A glutamate sits on an exposed strand of a bacterial DUF6898 domain-containing protein, with a leucine two places before it and an isoleucine two places after. Our starting nanobody reaches it with both CDR1 and CDR3.

The target: MTDNPLKNREVIIEFQQIGTIVRVSAMDVKTLTEAIIQGPANTPKPILERNALKKLEYTLKKKGIIPA

The starting nanobody: QVQLVESGGGLVQPGGSLRLSCAASGFTSSSFILSSMGWFRQAPGQGLEAVAAIISIRGTIYYADSVKGRFTISRDNSKNTLYLQMNSLRAEDTAVYYCAAIVVDLGGGDETERYWGQGTLVTVSS

Folding the sequences together gives this model.
């Protein structure tokens, strides 16, 4: 079971379908740090959400906001 | 070149109102788009606190608990301007208020960059 470094952070996730693609935003509210991913529109939302959160985690680590 | 310029700060008595503006420029080149925008504040001796934000994809609005019901964030897309209407101001709202914006490079794998304005001082004092 992988620890969730975003567990206690306020994160807003939004989905936008653009034709056959869904664009997903994950935003860390405290720092206004936003990660965006795209996936096929037929991808289950939990998978899209997980992928967006992973990119947000990576971005927060890269910017030094959370520990690597 | 992306620039954010805040205005509207000043000295106001408790219970008063102010309207902050943040004019954004340098967006909407071919592959860059303006995504989310928000307001942050930093009181003397404290860290940076998120106050309110508009999430650009669906326009979801976030408010910090300390300002809900008193502050209203809005955005005029025709002017690329973000506003913060601050009502029922309290001494604890005293801070430098910063505008922030996320720019997305659609041609670069949807990489995001956050830009900050210079800040505008709001002082709430009797």
């Amino acid at each position: 079971m992988t620890d969730n470094p975003l567990k206690n952070r306020e994160v807003i996730i939004e989905f936008q379908q653009i034709g056959t693609i869904v664009r997903v935003s994950a935003m860390d509210v405290k720092t206004l740090t936003e990660a965006i991913i795209q996936g096929p529109a037929n991808t289950p939302k939990p998978i899209l959400e997980r992928n967006a959160l992973k990119k947000l985690e990576y971005t927060l680590k890269k910017k030094g906001i959370i520990p690597a | 070149q992306v620039q954010l310029v805040e205005s509207g700060g000043g000295l106001v008595q408790p219970g008063g109102s102010l309207r902050l503006s943040c004019a954004a420029s340098g967006f909407t080149s071919s592959s860059f788009i303006l995504s989310s925008m928000g307001w942050f504040r930093q009181a003397p001796g404290q860290g940076l606190e998120a106050v309110a934000a508009i999430i650009s994809i669906r326009g979801t609005i976030y408010y910090a608990d300390s300002v809900k019901g008193r502050f209203t964030i809005s955005r005029d897309n025709s002017k690329n301007t973000l506003y913060l209407q601050m009502n029922s101001l309290r001494a604890e709202d005293t801070a430098v208020y910063y505008c922030a914006a996320i720019v997305v490079d659609l041609g670069g794998g949807d990489e995001t960059e956050r830009y900050w304005g210079q800040g505008t001082l709001v002082t709430v004092s009797s």

All structures and binding changes here are computed, and none has been checked by experiment. Numbering runs sequentially along each chain rather than by an antibody scheme, and every mutation is in the binder.

That glutamate is target E34, which hydrogen-bonds with binder S35, S36 and T112. Nearby, CDR2 covers target I12, E14 and M27.

## Candidate 1: I55L

With I55L in CDR2, predicted binding goes up. Leucine rests on target I12, E14 and M27 just as isoleucine does, while binder I57 loses touch with target S25. The contacts don't explain the gain, but this becomes the working design.

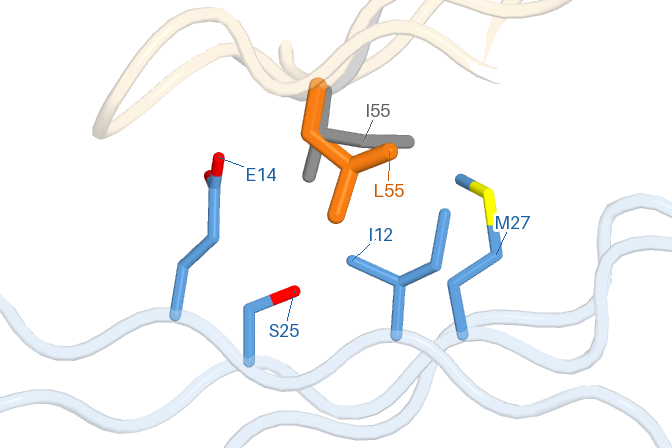
I55L, with the old side chain gray, the new one orange, and target I12, E14, S25 and M27 blue. The close-ups each come from a single predicted structure, whose polar contacts are dashed; a bond that most other predictions lack is treated as absent in the text.

## Candidate 2: I102Y

If CDR3 acquires I102Y, the complex is expected to be less stable. Isoleucine lies against target L32 and E34. Tyrosine gives up the leucine and hydrogen-bonds to the glutamate's backbone, while binder T112 loses its own bond there. I102 stays.

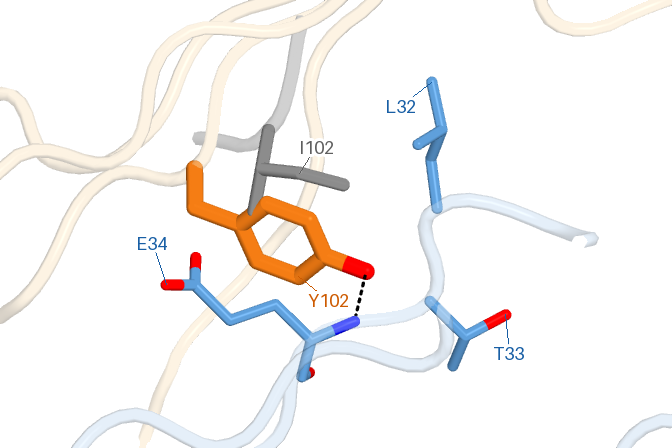
I102Y beside target L32, T33 and E34.

## Candidate 3: F32L

Relative to the working design, F32L strengthens the modelled association. Neither side chain at this CDR1 position keeps contact with the target, but binder S36 gains a backbone hydrogen bond to target E34, perhaps because the loop settles differently. F32L is kept.

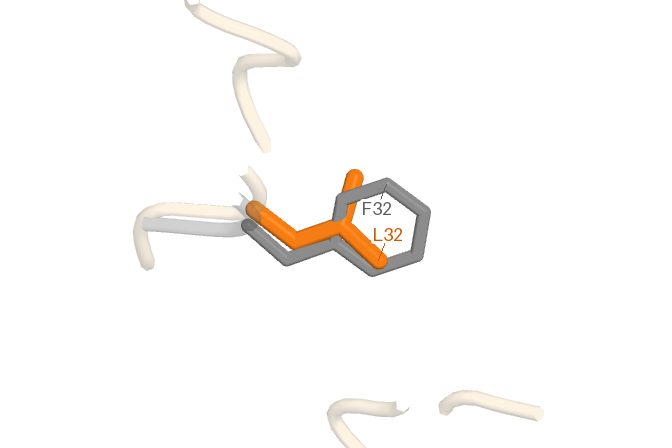
F32L, with no target residue close enough to draw.

## Candidate 4: I57L

In the I57L variant, the predicted interaction is about the same. This CDR2 residue holds on to target E14 and Q16 while trading target F15 for R23, V24 and S25. Binder D110 loses its hydrogen bond to target Q38. The mutation is not adopted.

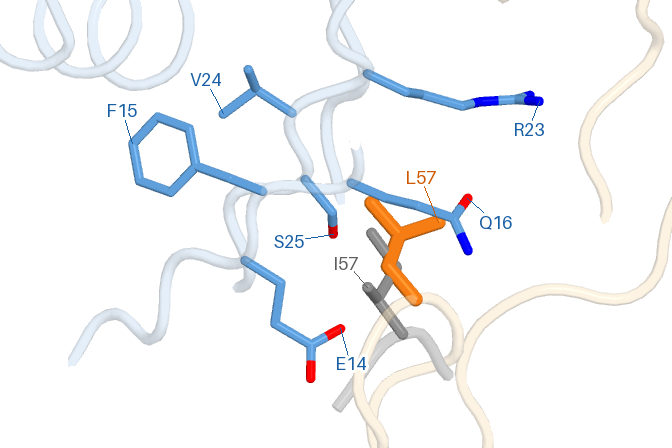
I57L among target E14, F15, Q16, R23, V24 and S25.

## Candidate 5: L34F

L34F in CDR1 computes as negative for binding and is dropped. Neither residue steadily touches the target, yet binder S36 loses its backbone bond to target E34 amid other shifts. The larger ring may disturb the loop.

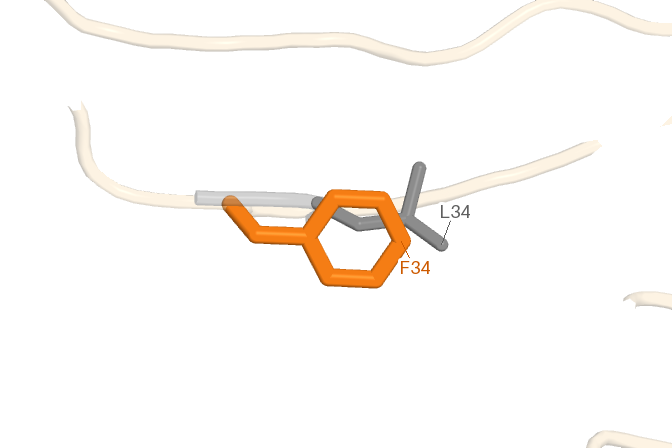
L34F, with no target residue within drawing range.

## Candidate 6: I102Y

After I102Y, now alongside F32L, predicted affinity is sharply reduced. Tyrosine lies against target T33 and E34 and hydrogen-bonds to the backbone of target L32, but loses isoleucine's packing against that leucine. The polar bond seems a poor substitute, and I102 remains.

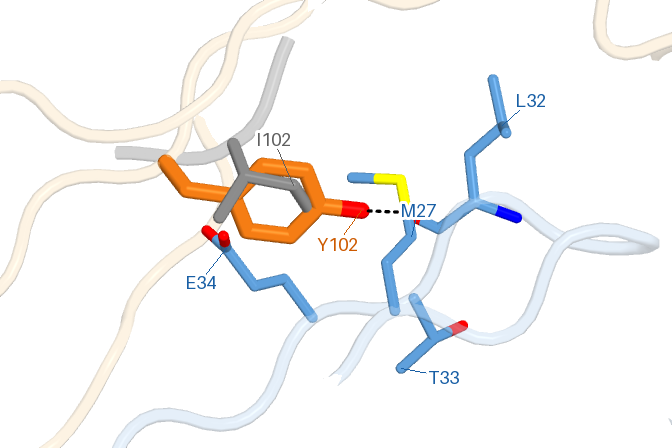
I102Y with target M27, L32, T33 and E34.

## Candidate 7: G38F

With G38F, predicted binding falls far below the working design's. This CDR1 glycine only grazes target L32, and the variant cannot be placed reliably on the target. There may be no room for a ring, and the glycine stays.

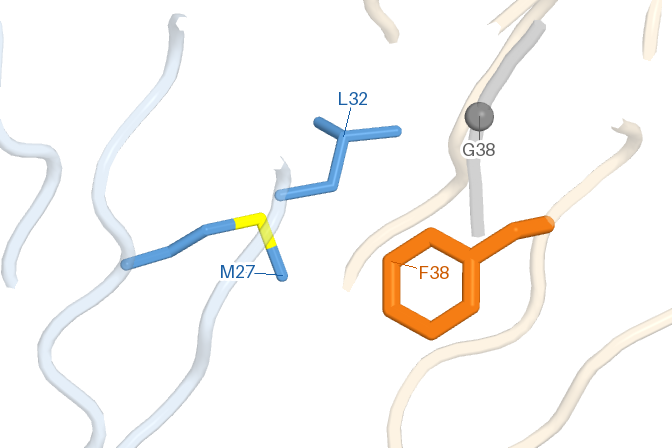
G38F near target M27 and L32.

## Candidate 8: G38V and L55N

Given G38V and L55N, the complex is expected to be far less stable, and its arrangement is uncertain. Valine adds bulk near target L32, while asparagine puts a polar group where leucine meets target I12 and M27. Either could be responsible, and neither is kept.

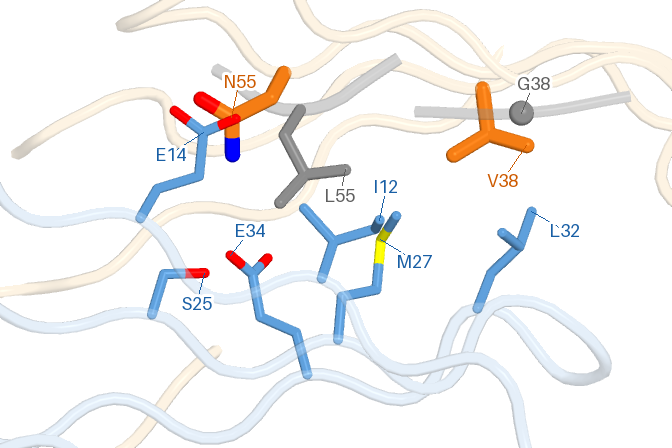
G38V and L55N with target I12, E14, M27, L32 and E34.

## Candidate 9: Y62W and E113W

Together, Y62W and E113W greatly weaken the modelled association. Beforehand, Y62 in CDR2 covers target E10, V29 and K30, and E113 in CDR3 just brushes target K63. No dependable structure emerges to show which tryptophan hurts, and both are discarded.

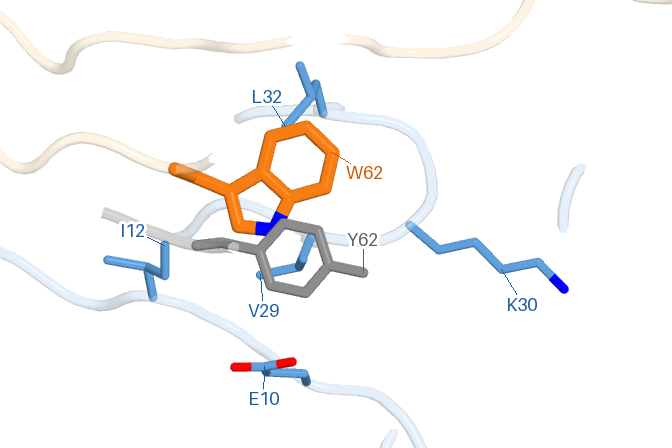
Y62W with target E10, I12, V29, K30 and L32.

## Candidate 10: L55P and I57L

In the variant with L55P and I57L, the predicted interaction is greatly strengthened. Proline keeps the contacts with target I12, E14 and M27, and L57 retains target E14 and Q16 but not F15. Binder S36 and A53 now reach target M27, although binder R58, G59 and T60 each shed a contact with target E14.

Since I57L alone changes little, proline is the likely driver, at least beside L57. Its compact, rigid ring may let its neighbours close around the methionine. Both mutations join the working design.

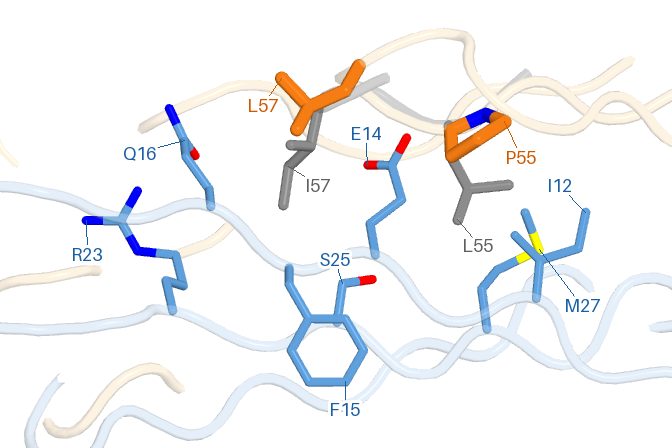
L55P and I57L with target I12, E14, F15, Q16 and M27.

## Candidate 11: I102Y

Against the updated working design, I102Y computes as strongly negative for binding. Isoleucine's fit against target L32 and E34 gives way to an uncertain complex. Changing CDR2 has not rescued the tyrosine, which is left out.

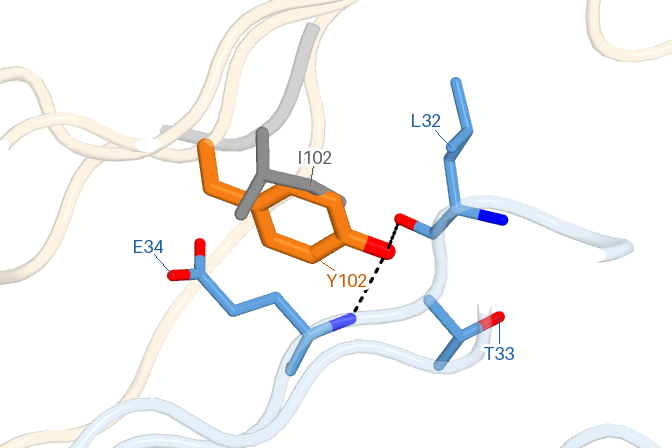
I102Y next to target L32, T33 and E34.

## Candidate 12: L34F

Predicted affinity after L34F is much reduced, with no trustworthy binding geometry. Binder L34 has no lasting target contact, so its role is probably to support CDR1. It stays.

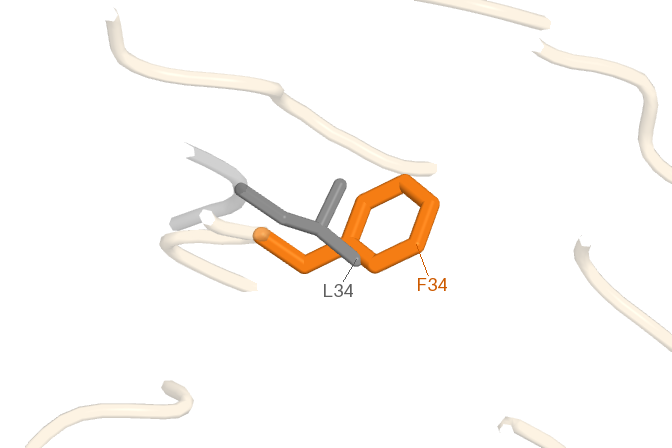
L34F, with no target residue near enough to show.

## Candidate 13: Y62V and D110G

With Y62V and D110G, predicted binding drops steeply and the binder's placement becomes unclear. The pair removes a ring from target E10, V29 and K30, and an aspartate that touches target I36 and hydrogen-bonds to Q38. Their costs can't be separated, and both mutations are dropped.

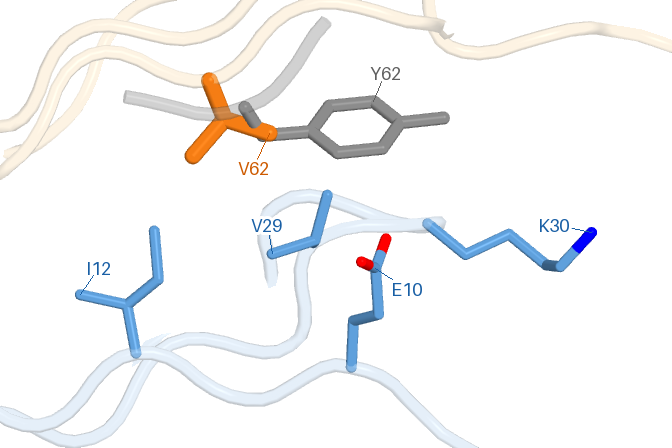
Y62V with target E10, I12, V29 and K30.

## Candidate 14: T112M and R114Y

If CDR3 takes on T112M and R114Y, the complex is expected to be much less stable. The original residues hydrogen-bond to the target backbone at E34 and T31, respectively. Losing those bonds may be the cause, though the variant gives no reliable structure to check. Neither mutation carries forward.

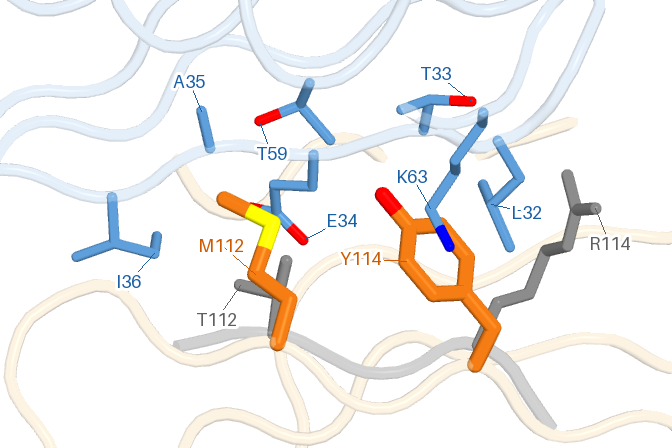
T112M and R114Y laid onto the earlier design's pose, with target L32 through I36, T59 and K63.

## Candidate 15: I61W

Relative to the working design, I61W greatly weakens the predicted association and is set aside. This CDR2 isoleucine only skims target I12, and tryptophan finds no steady partner, so the contacts leave the drop unexplained.

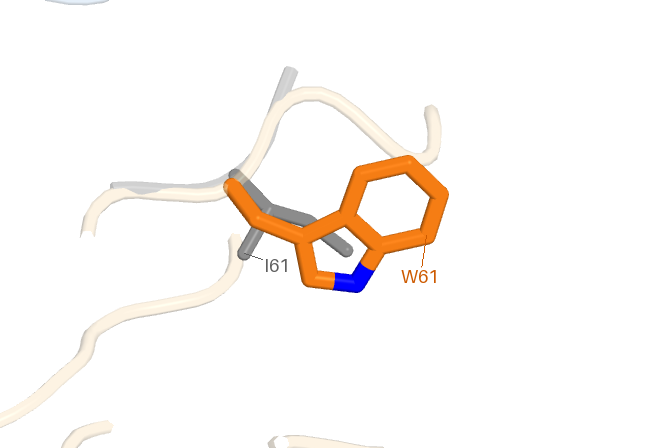
I61W, with no target residue close enough to appear.

## Candidate 16: P55I

In the P55I variant, the modelled interaction is much weaker. Isoleucine still meets target I12, E14 and M27, and binder L57 gains target R23, V24 and S25, but binder S36 and A53 lose target M27. This supports the idea that proline helps enclose the methionine, and it stays.

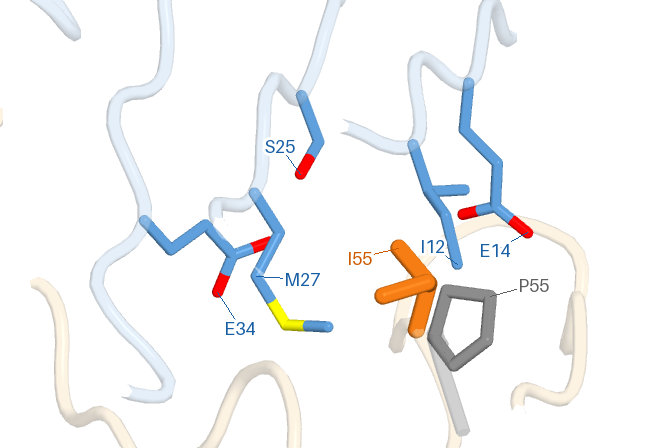
P55I with target I12, E14, S25, M27 and E34.

## Candidate 17: P55I and L57I

P55I with L57I, which restores the starting CDR2, computes as strongly unfavorable. Position 55 keeps its partners, while I57 leaves target E14 and rests on Q16 and R23. Binder R58 and T60 regain contacts with target E14, but S36 and A53 again lose target M27. The working design stands.

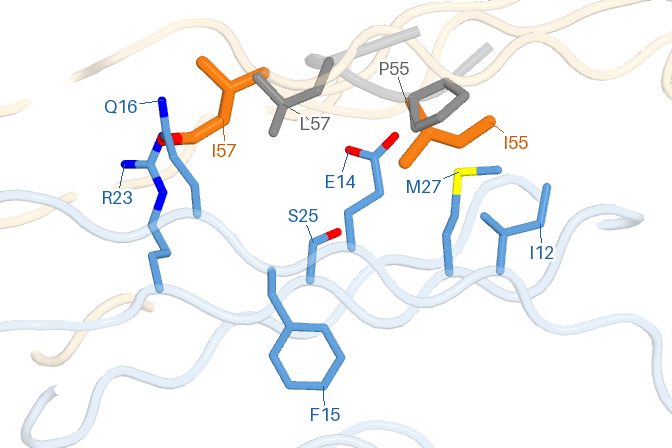
P55I and L57I with target I12, E14, Q16, R23 and M27.

## Candidate 18: Y62K

After Y62K, predicted affinity is far lower. Lysine forms a salt bridge with target E10, keeps target V29 and exchanges K30 for I12, while binder A53 loses target M27. The charge pair apparently cannot replace the ring's broad packing, so Y62 is retained.

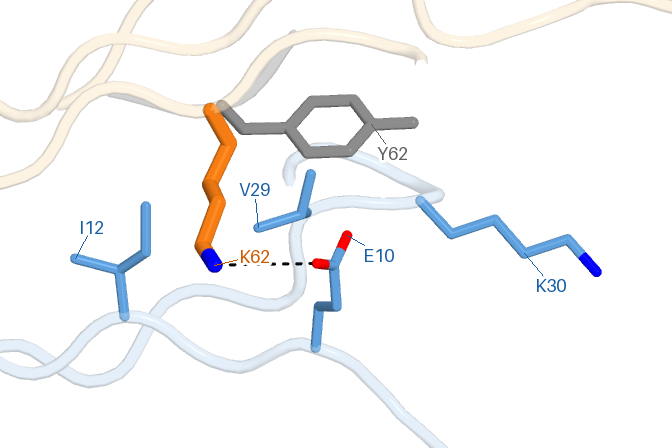
Y62K with target E10, I12, V29 and K30.

## Candidate 19: R58Y and R114T

With R58Y and R114T, predicted binding goes far down. Y58 loses arginine's backbone hydrogen bond to target E14 and hardly reaches the surface. T114 still touches target L32, but bonds to that residue's backbone instead of T31's. Elsewhere, binder E111 gains a salt bridge with target K62, while some packing against target M27, K30 and T31 disappears. Neither mutation can be singled out, and neither is kept.

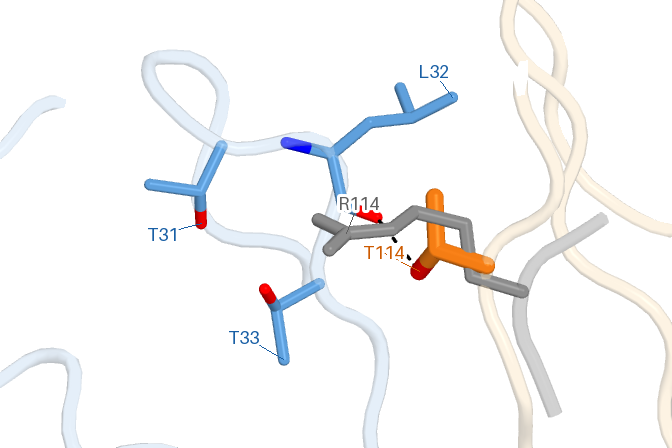
R114T beside target T31, L32 and T33.

## What this target wants

The best design is candidate 10, which carries F32L, I55P and I57L. It is predicted to bind far better than the starting nanobody, and its interface is modelled with confidence.

Its sequence: QVQLVESGGGLVQPGGSLRLSCAASGFTSSSLILSSMGWFRQAPGQGLEAVAAIPSLRGTIYYADSVKGRFTISRDNSKNTLYLQMNSLRAEDTAVYYCAAIVVDLGGGDETERYWGQGTLVTVSS

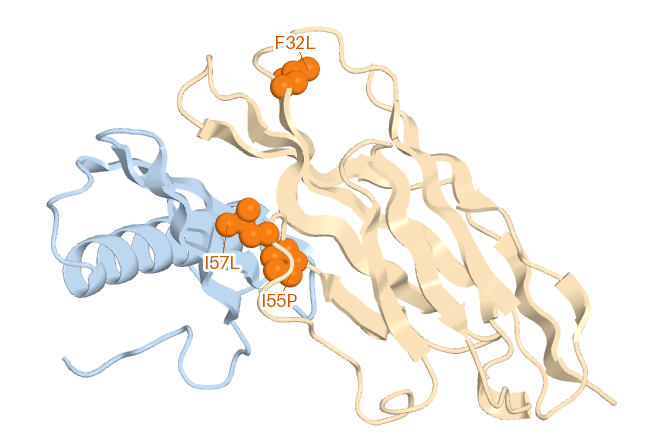
The final complex, with the target pale blue, the binder pale orange and the side chains that differ from the start as orange spheres.

The predictions favor a close fit over the target's hydrophobic strand residues. At target I12 and M27, proline does best of the residues tried at binder position 55, with small S36 and A53 alongside and L57 reaching target E14 and Q16. Target L32 is covered by binder F40 and by position 102, where isoleucine consistently beats tyrosine. Binder Y62 supplies an aromatic face for target E10, V29 and K30.

Polar residues complete the favored interface: binder S35, S36 and T112 hydrogen-bond to target E34, R58 to target E14, D110 to target Q38 and R114 to the backbone of target T31. None is changed alone, so their individual worth is uncertain.

The predictions argue against large rings at binder positions 32, 34, 38 and 61, even though these scarcely touch the target. They also discourage giving up packing for a new hydrogen bond or salt bridge, as at binder positions 102 and 62.